The target is a BLUF domain-containing protein from Leeuwenhoekiella sp.

Target sequence: MEVLHTICYISKANPSLSEDEIQLLFEQVNQCNQVLGITGFLTYSFGRFFQVLEGNPKHILPLFENKIKEDQRHTEIFEVYNRSTPHQVFLKYNSKFKVVTQKEELQNIEKYLLAHRAAENSEKISRLLKPFLFFD

Starting nanobody, numbered sequentially along the chain: EVQLVESGGGLVQAGGSLRLSCAASGSNSLILEMGWYRQAPGKQRVVVASISLGGIKFYSNSVKGRFTISRDNAKNTVYLQMNSLKPEDTAVYYCWLFLRNAKSYWGQGTQVTVSS

Modelled complex:
């Protein structure tokens, strides 16, 4: 039985990034995470990234340490959640990793998290997601 | 053990061109992303361009339209074609790889100097 892992973080985007650069970053992240079998989502608003990664710890942990934390396109990385989990929270919502740019879809993710809460961590993730719903 | 061989740097006059290459050998794992970073004296190392296995390319705004990244997956080699070079492009350029086994590797760097 494979142990699963979840990482949730928020970070400050490098202010020199243009909208086009952010879009290309999203496409690269989407492809990499799908190849690695990672579920979750990435969103961007008000100069900040918010990302949830779920999957095999043999992929998730080194991806975070060796690629995400080393990427100079963002700084001030705050780990909201970084723990092994008995099952994926986002698997039933979306079977693939997803870049979320529409506010309506982000609201649907929030509703899903609240309906399928796993104690404090779903509530904490939902609470940190709220600014991304209100700011551009 | 993965070995990176970088080439193509050097001295060039403004408006000129250079082509960097970085060949990876010794990898038993698929290379998911390849790219180039640069570090000018006294500055942080920053991304220049990267390319995913599926060919999705990223360019920093400072090089878009002038630089072209490409990869040859059969040779595990990444290229950076640098056209219309400017003095501000002067830096040490580092090859970077990210593998499916989630390991990453950096080249030793190659100097690019653009004179006015």
């Amino acid at each position: 039985m494979e142990v699963l892992h979840t990482i949730c973080y928020i970070s400050k985007a490098n202010p020199s990034l243009s909208e086009d650069e952010i879009q290309l970053l999203f496409e690269q992240v989407n492809q990499c995470n799908q190849v690695l079998g990672i579920t979750g989502f990435l969103t961007y608003s008000f100069g900040r990234f918010f990302q949830v990664l779920e999957g095999n710890p043999k992929h998730i942990l080194p991806l975070f340490e060796n690629k995400i934390k080393e990427d100079q396109r963002h700084t001030e990385i705050f780990e909201v959640y970084n723990r092994s989990t008995p099952h994926q929270v986002f698997l039933k919502y979306n079977s693939k990793f997803k870049v979320v740019t529409q506010k309506e879809e982000l609201q649907n993710i929030e509703k899903y998290l609240l309906a399928h809460r796993a104690a404090e961590n779903s509530e904490k993730i939902s609470r940190l997601l709220k600014p991304f719903l209100f700011f551009d | 053990e993965v070995q990176l061989v970088e080439s193509g740097g050097g001295l060039v006059q403004a408006g000129g061109s250079l082509r960097l290459s970085c060949a990876a050998s010794g990898s038993n794992s698929l290379i998911l992303e390849m790219g180039w970073y640069r570090q000018a004296p006294g500055k942080q190392r920053v991304v220049v361009a990267s390319i995913s296995l599926g060919g999705i390319k990223f360019y920093s705004n400072s090089v878009k339209g002038r630089f072209t990244i490409s990869r040859d997956n059969a040779k595990n080699t990444v290229y950076l074609q640098m056209n219309s070079l400017k003095p501000e492009d002067t830096a040490v350029y580092y090859c970077w790889l990210f593998l499916r086994n989630a390991k990453s590797y950096w080249g030793q760097g190659t100097q690019v100097t653009v004179s006015s």

Nothing here is measured in a lab: every structure and every verdict is a computer prediction.

I'd call the first swap, p.Arg100Leu, a predicted loser for binding the target. It trades a positive charge in the binder's CDR3 loop for a hydrophobic side chain. Neither version has a reliable pose, so contacts can't explain the drop, and the starting design remains the running best.

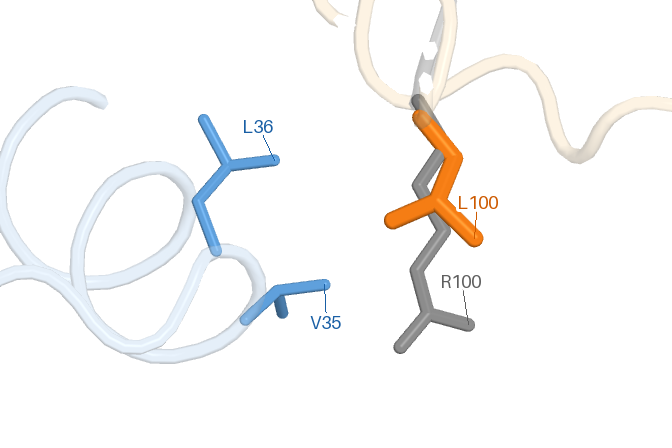
The p.Arg100Leu swap, with the old side chain in gray, the new one in orange, and target Val35 and Leu36 in blue. The close-ups each come from a single predicted structure, whose polar contacts are dashed; the discussion ignores those that don't recur across predictions.

The prediction for p.Ser50Ala + p.Leu53Phe + p.Phe58Val reads affinity-reducing. Together these CDR2 swaps remove a hydroxyl, add one aromatic ring and take away another. The binder's placement is still uncertain, and no single swap can be blamed.

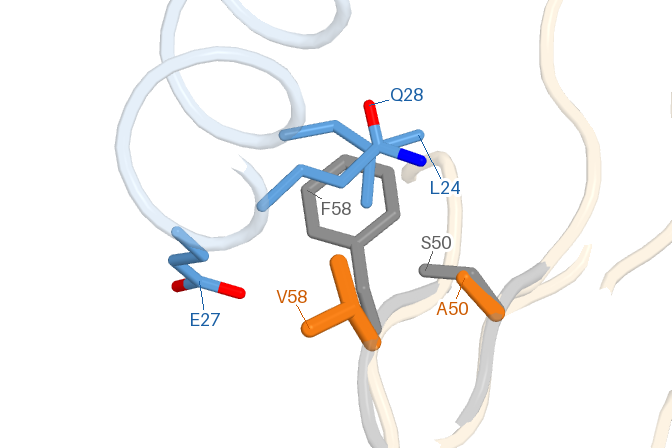
The p.Phe58Val and p.Ser50Ala swaps with target Leu24, Glu27 and Gln28, the old binder overlaid on the new pose.

In silico, the affinity of p.Leu32Asn declines relative to the running best. A hydrophobic CDR1 side chain becomes a polar amide, but there is no trustworthy pose to show what either one touches.

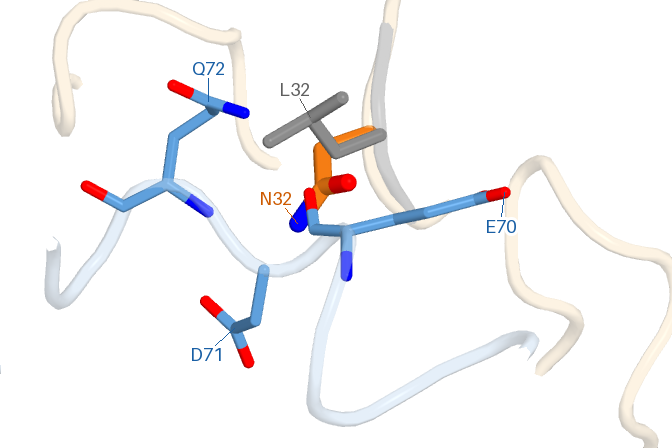
The p.Leu32Asn swap with target Glu70, Asp71 and Gln72, the old binder overlaid on the new pose.

The binder bearing p.Leu53Gly + p.Ile56Ser is predicted to stick worse than the running best. CDR2 gives up two hydrophobic side chains, which may cost useful packing surface, though the pose is too uncertain to confirm that.

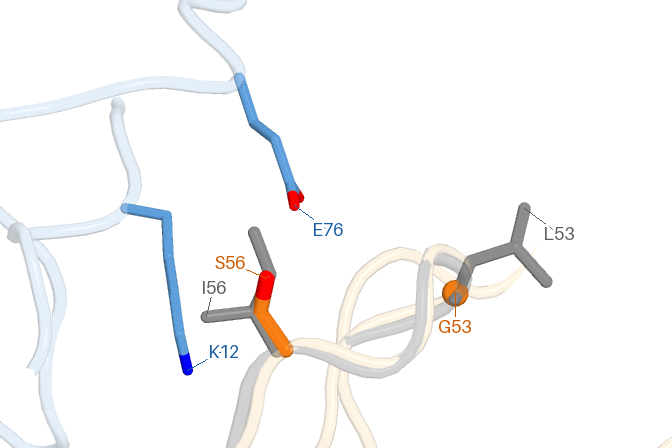
The p.Ile56Ser and p.Leu53Gly swaps with target Lys12 and Glu76, the old binder overlaid on the new pose.

I'd call p.Lys57Thr + p.Phe58Trp a predicted winner, and it becomes the running best. A well-defined pose now appears. In CDR2, Trp58 lies against target Glu21, Leu24, Leu25 and Arg73 and hydrogen-bonds to the Glu21 backbone, while Thr57 only grazes target Leu24 and Gln28. Tryptophan offers a broad ring for the leucines and an NH donor that phenylalanine lacks. That is a plausible reason for the gain, but the two swaps arrive together and their effects can't be separated.

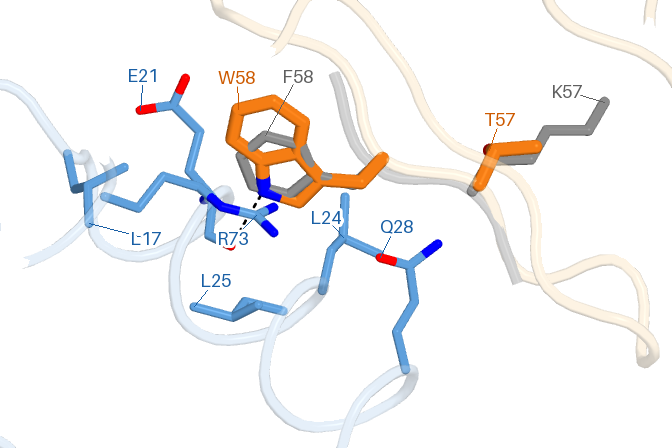
The p.Phe58Trp and p.Lys57Thr swaps with target Leu17, Glu21, Leu24, Leu25, Gln28 and Arg73.

For p.Glu33Phe, the prediction is strongly affinity-reducing. Glu33 in CDR1 forms a salt bridge with target Lys67, and with phenylalanine there the binder has no dependable pose. An uncharged ring can't pair with lysine as a carboxylate does, which suggests that the bridge is an anchor.

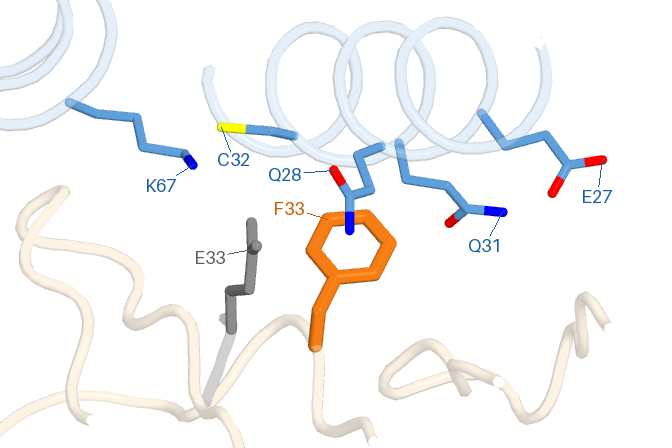
The p.Glu33Phe swap with target Glu27, Gln28, Gln31, Cys32 and Lys67.

In silico, p.Tyr59His + p.Arg100Gly + p.Ser104Arg loses affinity relative to the running best. The binder's His59 brushes target Glu21 just as tyrosine does. Gly100 gives up arginine's hydrogen bond to the target's Val35 backbone, while Arg104 gains one to the backbone of target Asn66, a residue serine hardly reaches. Elsewhere, binder Val47, Trp58 and Trp96 lose their packing against target Arg73, Leu25 and Lys67, respectively, so the new bond may be outweighed by a wider loosening.

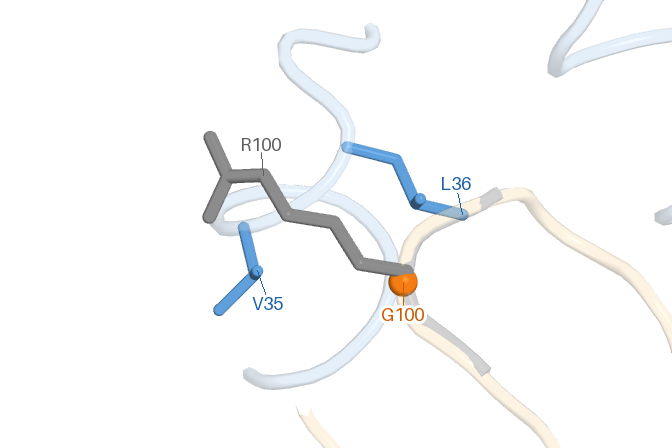
The p.Arg100Gly swap with target Val35 and Leu36.

With p.Ser50Gly, the binder is expected to hold the target less well than the running best. Ser50 in CDR2 hydrogen-bonds to target Gln28 through both backbone and side chain. Glycine has no hydroxyl and makes the backbone more flexible, and either change could explain why the pose becomes uncertain.

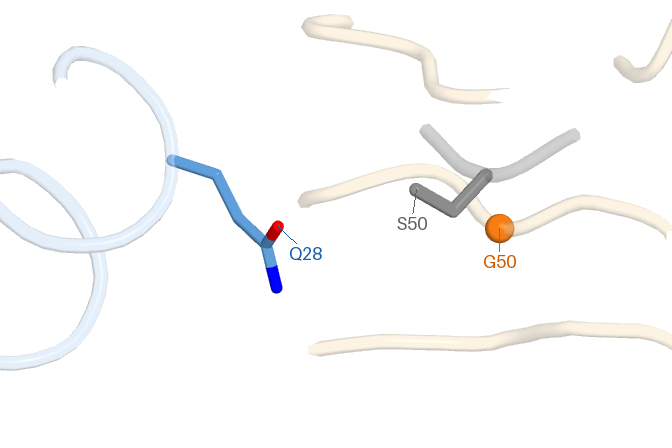
The p.Ser50Gly swap with target Gln28.

I'd call p.Ala102Gly a big winner for predicted binding, and it joins Thr57 and Trp58 in the running best. Ala102 in CDR3 rests against target His59 and Pro62, whereas Gly102 makes a backbone hydrogen bond to target Asn66. The gain comes even though binder Leu32 and Phe98 stop packing against target Val35 and Cys32, respectively. Having no side chain may let the loop settle more comfortably along this helix.

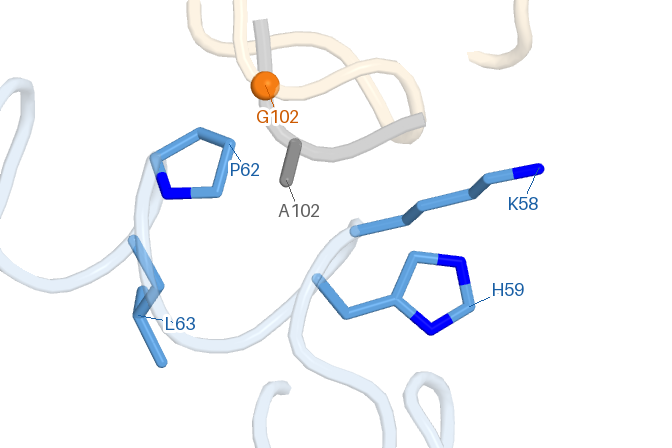
The p.Ala102Gly swap with target Lys58, His59, Pro62 and Leu63.

The computed verdict on p.Thr57Val + p.Gly102Arg is strongly affinity-reducing. The binder's Val57, like threonine, only skims target Leu24 and Gln28. Arg102 keeps the backbone bond to target Asn66 and adds packing against target His59 and Pro62, while binder Ser104 gains a bond to the Asn66 backbone. These extra contacts don't explain the loss. A preference for glycine's flexibility would fit, but Val57 can't be ruled out.

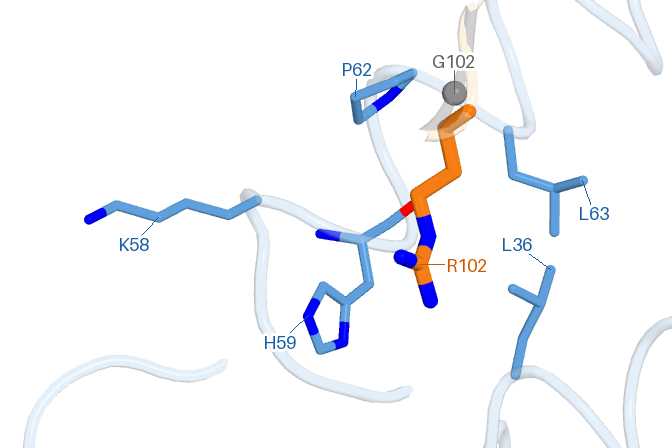
The p.Gly102Arg swap with target Leu36, Lys58, His59, Pro62 and Leu63.

In silico, the affinity of p.Trp58Tyr + p.Arg100Leu + p.Gly102Ala falls far below the running best, and no reliable pose remains. The design shrinks the ring that covers target Leu24 and Leu25, replaces an arginine now in only light contact, and removes the glycine bonded to target Asn66. Undoing the helpful glycine swap probably contributes, though its share is unknown.

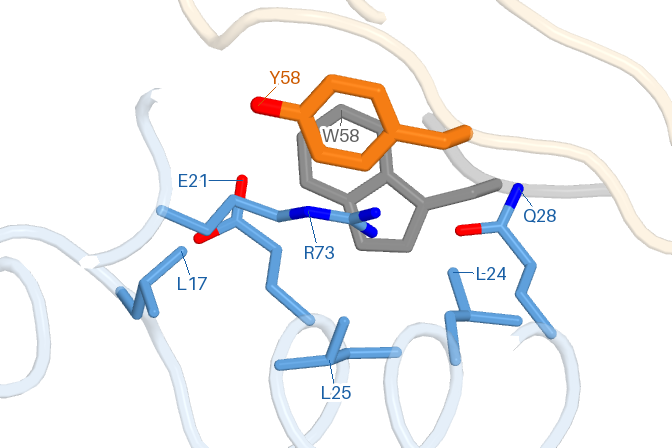
The p.Trp58Tyr swap with target Leu17, Glu21, Leu24, Leu25, Gln28 and Arg73.

The binder bearing p.Arg100Glu is predicted to stick worse than the running best. Its arginine just grazes target Val35, Leu36 and His59, and glutamate still grazes the latter two, so contacts say little. Arginine's reach or charge may matter, which would fit the losses in designs with leucine or glycine here.

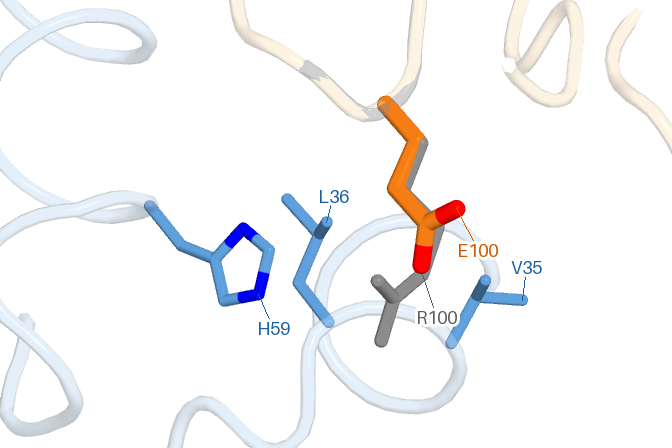
The p.Arg100Glu swap with target Val35, Leu36 and His59.

I'd call p.Gly54Leu + p.Tyr59His about neutral for predicted binding, so neither swap is kept. Leu54 in CDR2 retains glycine's backbone hydrogen bond to target Gln31 and also leans against that residue. The binder's His59, like tyrosine, scarcely meets target Glu21. In this pairing, extra packing brings no clear benefit.

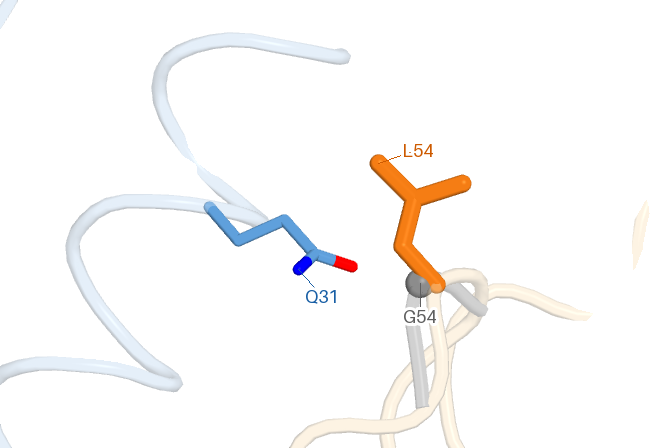
The p.Gly54Leu swap with target Gln31.

The prediction for p.Leu32Arg + p.Ser52Gly is sharply affinity-reducing. In the running best, binder Leu32 sits against target Leu36 and binder Ser52 hydrogen-bonds to target Gln31, but the variant can't be placed reliably. Putting a charge at a hydrophobic contact could hurt, as could removing the hydroxyl.

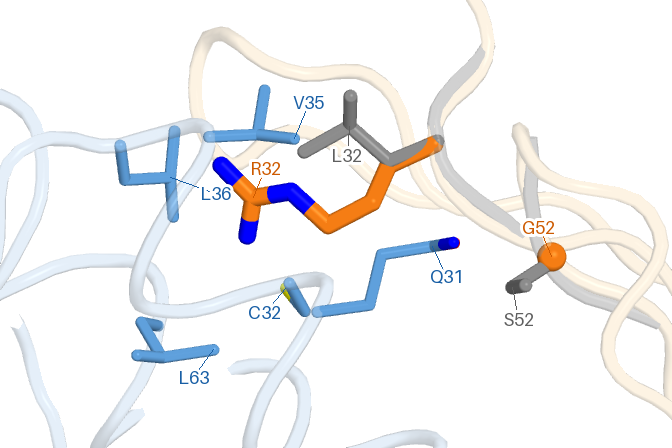
The p.Leu32Arg and p.Ser52Gly swaps with target Gln31, Cys32, Val35, Leu36 and Leu63, the variant overlaid on the earlier design's pose.

In silico, affinity drops steeply from the running best with p.Trp58Asn + p.Trp96Gln + p.Arg100Ala. The binder loses the ring covering target Leu24 and Leu25, the CDR3 ring lying against target Lys67, and arginine's light contacts, and its pose becomes uncertain. Smaller amides probably can't replace so much aromatic surface, though none of the swaps is tested alone.

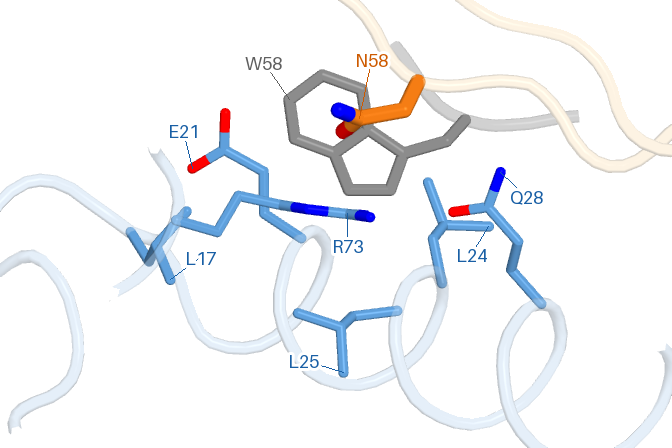
The p.Trp58Asn swap with target Leu17, Glu21, Leu24, Leu25, Gln28 and Arg73.

The binder bearing p.Asn28Asp + p.Ser52Thr + p.Tyr59Arg is predicted to stick better than the running best, and all three swaps are kept. Its Thr52 preserves serine's hydrogen bond to target Gln31 and, with an extra methyl group, nestles against target Gln28 and Cys32. Arg59 replaces tyrosine's faint contact with target Glu21 by a salt bridge to target Asp20. Binder position 28 makes no lasting contact before or after. The two CDR2 changes make chemical sense, but the credit belongs to the trio.

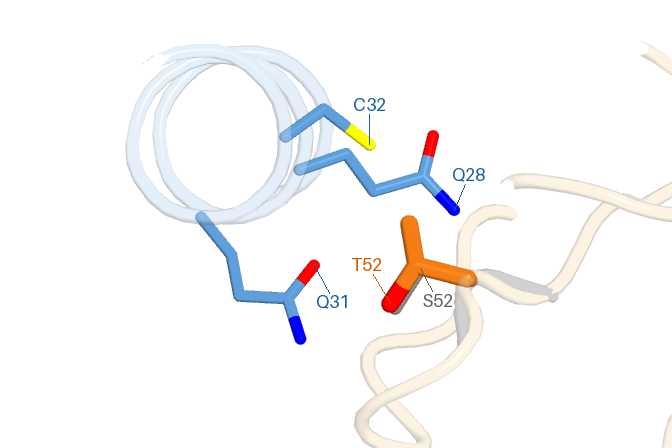
The p.Ser52Thr swap with target Gln28, Gln31 and Cys32.

That design is the overall best, carrying p.Asn28Asp + p.Ser52Thr + p.Lys57Thr + p.Phe58Trp + p.Tyr59Arg + p.Ala102Gly. It has a confidently modelled interface and far better predicted binding than the start.

Final sequence: EVQLVESGGGLVQAGGSLRLSCAASGSDSLILEMGWYRQAPGKQRVVVASITLGGITWRSNSVKGRFTISRDNAKNTVYLQMNSLKPEDTAVYYCWLFLRNGKSYWGQGTQVTVSS

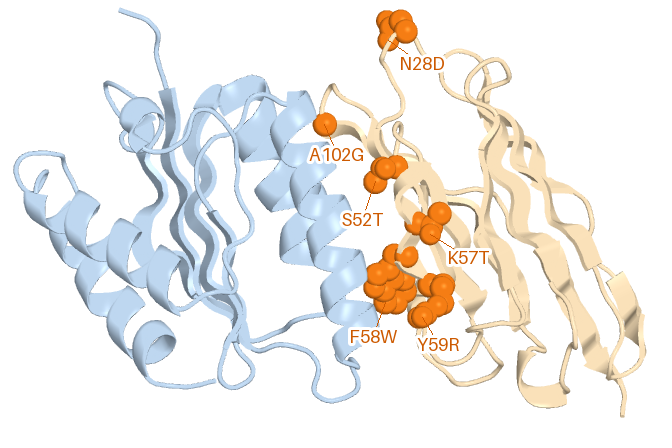
The whole final complex, with the target in pale blue, the binder in pale orange, and side chains that differ from the start as orange spheres.

So what does this target want? On its mostly helical site, the predictions favor a CDR2 that combines one large ring with small hydrogen-bonding side chains. That means tryptophan at binder position 58 over target Glu21, Leu24, Leu25 and Arg73, serine at 50 for target Gln28, and threonine at 52 for target Gln31, with binder Ile56 packed alongside. They also favor matched charges: binder Glu33 opposite target Lys67, and binder Arg59 and Lys64 opposite target Asp20.

In CDR3, the favored pattern is glycine at 102 for a backbone bond to target Asn66, arginine at 100, and the aromatic Trp96 and Phe98 against target Lys67. Leu32 in CDR1 supplies a hydrophobic partner for target Leu36. Framework residues Arg45, Val47 and Asn61 add contacts too, though like Lys64 and Phe98 they are never varied.

The predictions disfavor designs that remove the binder's acid at 33, strip the hydroxyls at 50 or 52, shrink the interface tryptophans, make 32 polar, replace Arg100 or give 102 a side chain. The evidence is firmest where a swap stands alone, and extra contacts by themselves are no guarantee of better predicted binding.